# Fitting a minibinder to a Roadblock/LAMTOR2 domain

How does a small helical protein grip a surface where oily and charged groups lie side by side? Covering hydrophobic side chains pays, but covering a charge costs unless it finds a partner. That is the problem posed by this largely helical site on a Roadblock/LAMTOR2 domain-containing protein from Gammaproteobacteria. All structures and binding outcomes here are computed, not measured.

Target sequence: MTESFNQVFSDIESKLKHVKVLNLTTADGFPLFTQCIDGFDIETDKLSAVTSSLTALSKAAAKQLLTSQFESTCIETDKGLLYMIQTNYQDKQCILSMLSGDKPNLAQIRYFMNKLAKYIETATLSADK

Starting binder sequence: DFFSNWKSEDSKRLFLLLLKALRIVIRIYKKREEENGEDLEEEIKTLERVLKRTEEVFPRIFN

The binder has 63 residues and two helices. Each step makes one or more swaps in the template, the best design so far, and is compared with it. At the outset, the binder cannot be placed reliably on the target.

## 1. Positions 11 and 47

What does S11D+L47Y do, adding a charge to the binder's first helix and an aromatic ring to its second? Neither Ser11 nor Leu47 has a known partner.

Predicted affinity falls, and both swaps are dropped. The pose stays uncertain, so no contact explains the loss.

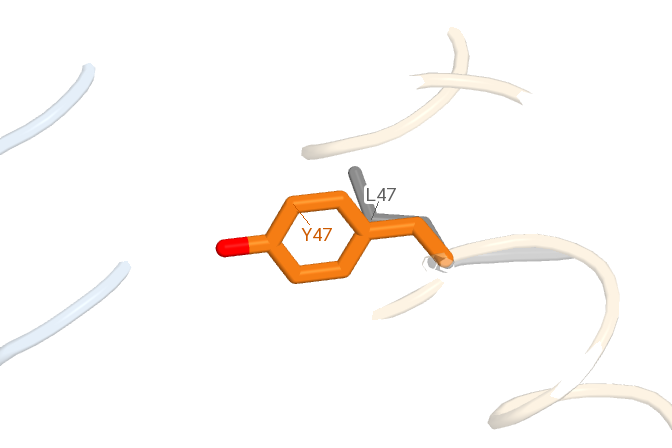
L47Y, with the old binder laid onto the new pose and no target residue near enough to draw; close-ups show old side chains gray, new ones orange and target residues blue. The close-ups each come from a single predicted structure, whose polar contacts are dashed; a bond that most other predictions lack is treated as absent in the text.

## 2. Position 53

Can the binder spare Arg53, a second-helix residue with no established contacts? R53A trims it to a methyl group.

The variant ranks worse and remains unplaced. The arginine's charge or reach may be useful, and it stays.

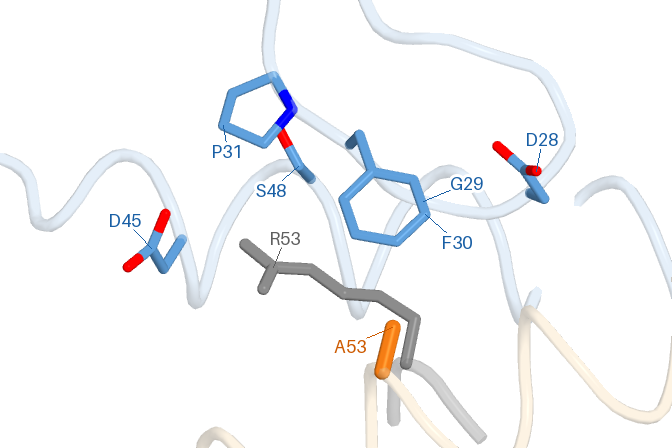
R53A, with target Asp28, Gly29, Phe30 and Asp45.

## 3. Position 14

What if L14N puts a polar amide in the first helix, replacing a leucine whose contacts are unknown?

Computed binding holds about level, and the template keeps Leu14. With neither version docked convincingly, this says little about the position.

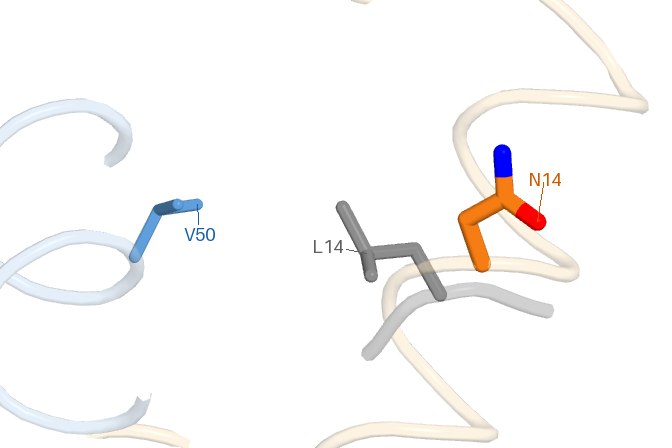
L14N, with target Val50.

## 4. Positions 3, 6, 40 and 50

How does F3T+W6L+L40T+V50W fare? It shrinks the binder's loop residues Phe3, Trp6 and Leu40 and enlarges Val50 in the second helix, none of which has a defined partner.

It scores below the template and is discarded. No dependable pose emerges, and the four effects cannot be separated.

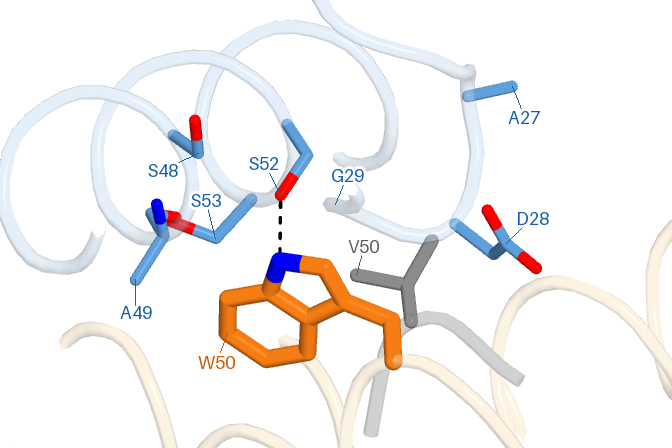
V50W, with target Asp28, Ala49, Ser52 and Ser53.

## 5. Position 22

Does the first helix accept a positive charge? L22R introduces one at Leu22, whose place against the target is unresolved.

The swap is predicted to weaken binding, so leucine stays. The pose is still unclear, though a useful hydrophobic surface may have been lost.

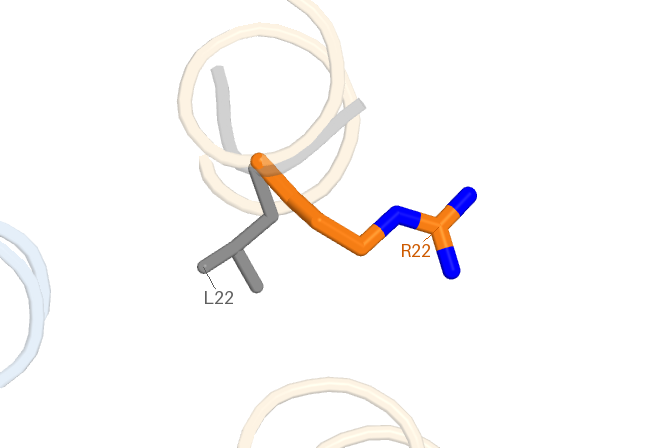
L22R, with the old binder laid onto the new pose and no target residue in range.

## 6. Positions 18, 22, 28 and 43

What happens in L18P+L22R+I28V+E43I? Binder Leu18, Leu22 and Ile28 lie in the first helix and Glu43 in the second, all without assigned contacts.

Computed binding goes down, with no settled pose, and the set is rejected. Proline could disrupt the helix, but L22R already ranks worse alone.

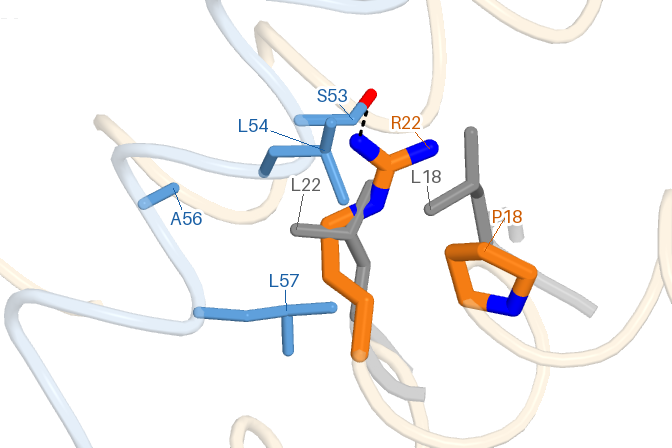
L22R and L18P, with target Ser53, Leu54, Ala56 and Leu57.

## 7. Positions 22 and 50

Would more hydrophobic bulk help? L22W+V50L enlarges one residue in each binder helix, neither yet tied to a target partner.

The pair ranks worse and is left behind. Crowding is conceivable, but the placement is too uncertain to show it.

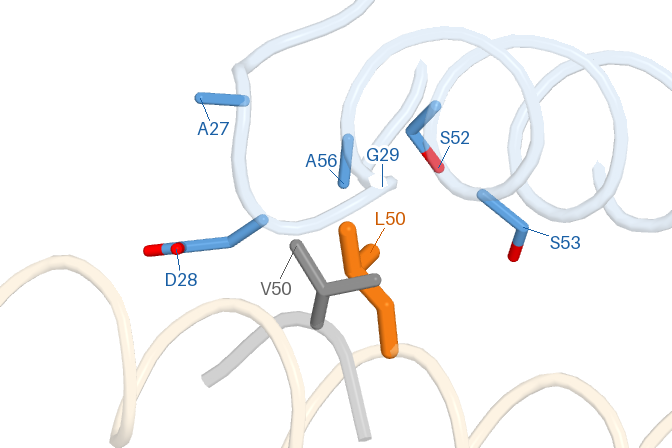
V50L, with target Asp28, Ser52, Ser53 and Ala56.

## 8. Position 1

What does D1W do at the tip of the binder's opening loop, where Asp1 has no known contact?

Predicted affinity hardly moves, and the template is unchanged. The large ring brings no reliable docking.

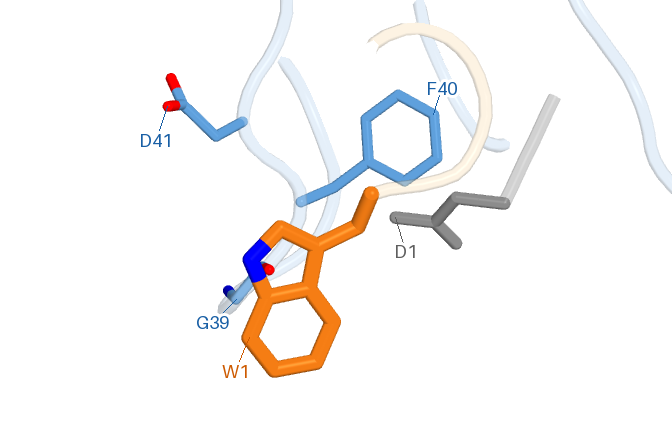
D1W, with the old binder laid onto the new pose, beside target Gly39, Phe40 and Asp41.

## 9. Positions 4, 6, 11 and 46

What comes of S4G+W6P+S11D+T46F? It replaces binder Ser4 and Trp6 in the opening loop, Ser11 in the first helix and Thr46 in the second, all still unplaced.

Computed binding goes up, and this design, now with a credible pose, becomes the template. Binder Phe46 rests against target Ala27, Asp28 and Ala56, while binder Asp11 just grazes target Lys46. Gly4 and Pro6 make no lasting contact. The ring is a plausible anchor, but no swap can claim the credit alone; S11D also belongs to the lower-ranked pair in step 1.

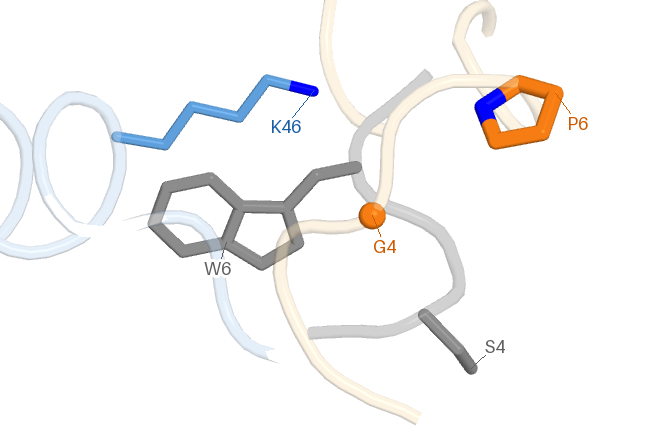
W6P and S4G, with the old binder laid onto the new pose, beside target Lys46.

## 10. Positions 1 and 2

How does the opening loop respond to D1S+F2L? Binder Asp1 has no steady partner, and Phe2 only brushes target Ile42.

The pair scores above the template and is carried forward. Ser1 is also unattached, and Leu2 lightly touches target Lys46 and Leu47. Such faint contacts explain little, although removing a negative charge near target Asp41 might help.

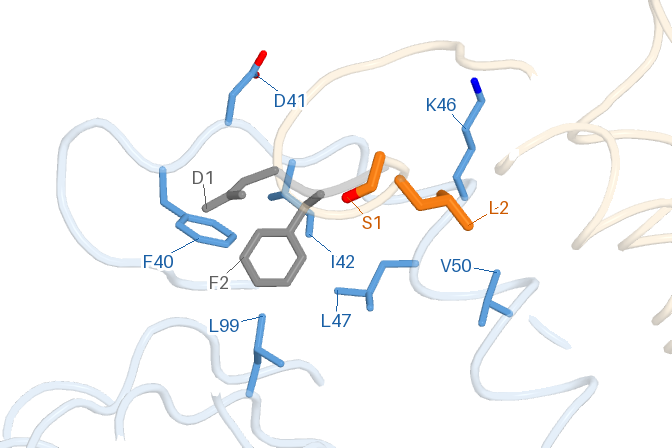
F2L and D1S, with target Phe40, Asp41, Ile42, Lys46 and Leu47.

## 11. Position 46

Binder Phe46 lies against target Ala27, Asp28 and Ala56. With that aspartate nearby, what does the positive charge of F46K do?

Predicted affinity falls, so phenylalanine stays. The lysine leaves all three partners and merely skims target Gln93. Elsewhere, binder Phe3 gains packing on target Leu99, and binder Arg49 on target Asp28, without making up the loss. The patch seems to prefer a broad nonpolar face to a flexible, charged chain.

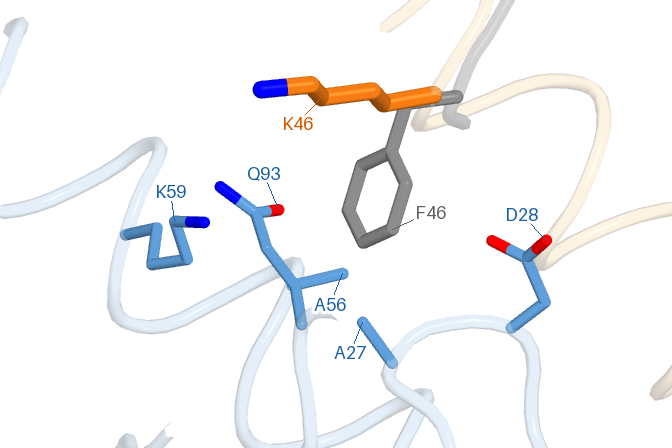
F46K, with target Ala27, Asp28, Ala56 and Gln93.

## 12. Position 3

Does the binder's opening loop need the ring of Phe3, which packs against target Ile42? F3L substitutes a smaller hydrophobe.

The two designs rank about equally, and Phe3 remains. Leucine makes only glancing contact with target Asp41 and Ile42, suggesting that close packing there matters little in this template.

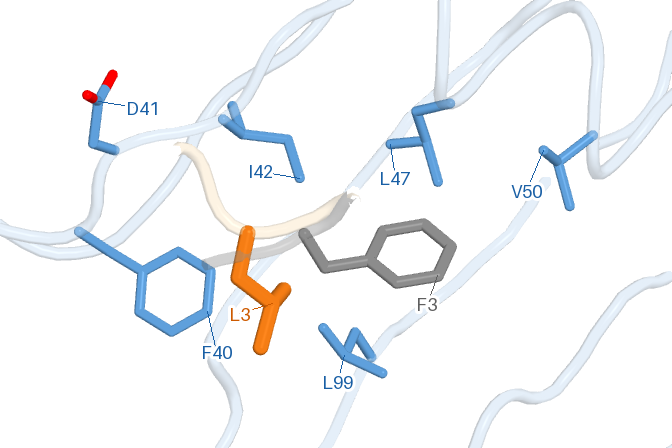
F3L, with target Asp41, Ile42 and Leu47.

## 13. Position 12

Does the kind of positive group matter at binder Lys12, a first-helix residue with no steady target contact? K12R keeps the charge.

Computed binding is essentially unchanged, and the swap is not adopted. Arginine finds no partner either, which may explain the tie, although binder Val57 loses its packing on target Lys46.

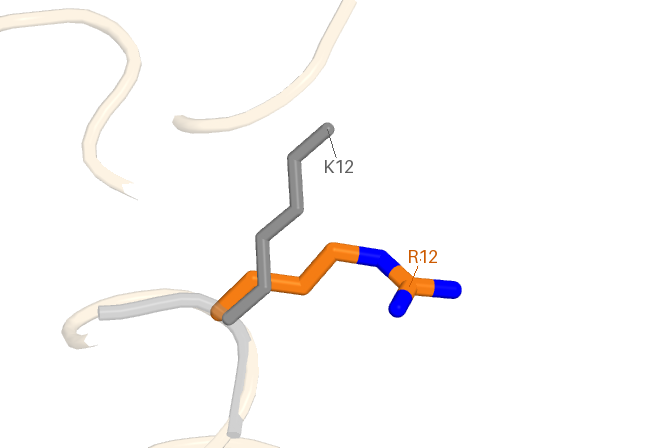
K12R, with no target residue close enough to draw.

## 14. Position 61

What about I61F, near the end of the binder's second helix, where Ile61 makes no persistent contact with the target?

The swap is predicted to strengthen binding and joins the template. Phe61 has no steady partner at this stage either, so the contacts leave the gain unexplained.

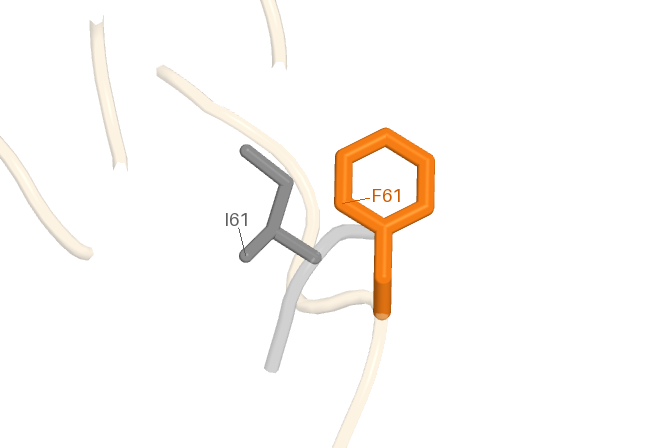
I61F, with no target residue in range.

## 15. Positions 3, 6, 43 and 53

What follows from F3M+P6R+E43D+R53V? In the binder's loop, Phe3 packs against target Ile42 and Leu47, and Pro6 makes a backbone hydrogen bond to target Lys46. In the second helix, Glu43 forms a salt bridge with target Lys63. Binder Arg53 pairs with target Asp45, lies against Gly29 and Phe30, and hydrogen-bonds to the Gly29 backbone.

Predicted affinity falls sharply, the pose is no longer reliable, and the template stands. Valine cannot supply arginine's polar bonds, and the shorter aspartate may not reach Lys63. Losing Arg53 is a likely contributor, consistent with step 2, but these four swaps are not separated.

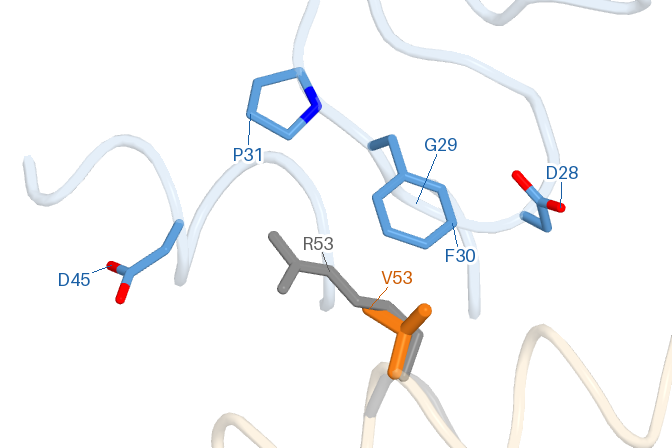
R53V, with target Asp28, Gly29, Phe30 and Asp45.

## 16. Position 59

Binder Pro59 sits late in the second helix with no stable target contact. What does P59D do?

The variant ranks far better and becomes the template. Asp59 has no steady partner either, but binder Val50 gains packing on target Ser52. Proline lacks the backbone NH used in helical hydrogen bonds, so replacing it may let the helix sit better, an indirect effect that the contacts cannot confirm.

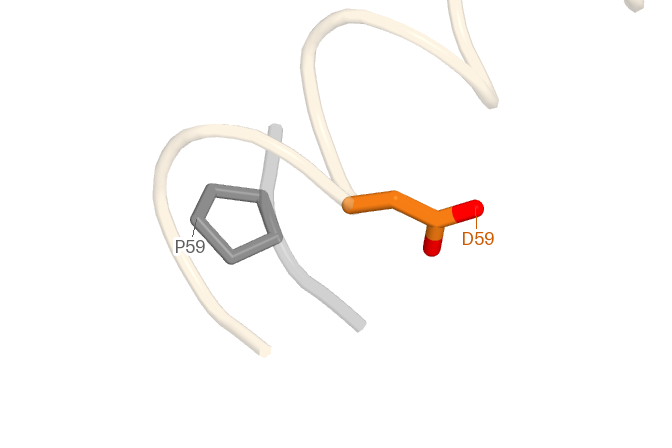
P59D, with no target residue near enough to show.

## What the target wants

The best design carries D1S+F2L+S4G+W6P+S11D+T46F+P59D+I61F. It ranks far better than the start, with a confidently predicted interface.

Final binder sequence: SLFGNPKSEDDKRLFLLLLKALRIVIRIYKKREEENGEDLEEEIKFLERVLKRTEEVFDRFFN

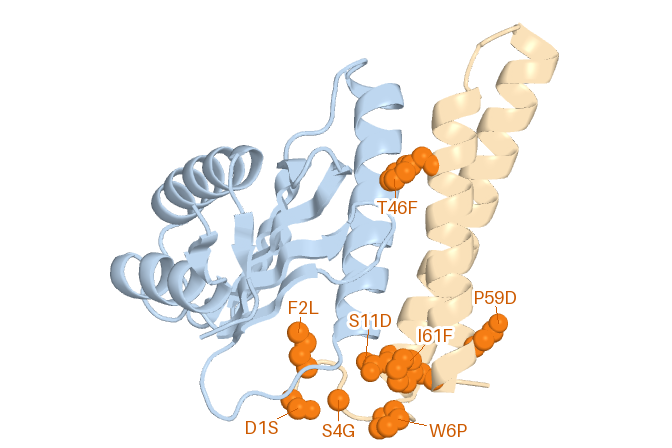
The whole final complex, with the target pale blue, the binder pale orange and side chains that differ from the start as orange spheres.

The predictions favor a hydrophobic center. Binder Phe15, Leu18 and Leu22 together cover target Ala49, Val50, Leu54 and Leu57. From the second helix, binder Val50 fits against target Ser52, Ser53 and Ala56, and binder Phe46 covers target Ala27, Asp28 and Ala56. Binder Leu2 packs on target Phe40 and Ile42, and binder Phe3 on target Leu47 and Val50. Phe61 now reaches target Glu43 and Lys46.

Around this center, the model favors complementary charges. Binder Arg49 pairs with target Asp28, binder Arg53 and Arg60 with target Asp45, binder Asp11 with target Lys46, and binder Glu43 with target Lys63. Many of these contacts are never tested individually.

Single swaps give the clearest guidance: the predictions favor leucine over arginine at binder position 22, phenylalanine over lysine at 46, arginine over alanine at 53, and phenylalanine over isoleucine at 61. They argue against proline at 59, even though that position makes no steady contact with the target. Enlarging binder Val50 is also doubtful, though it is tried only alongside other swaps.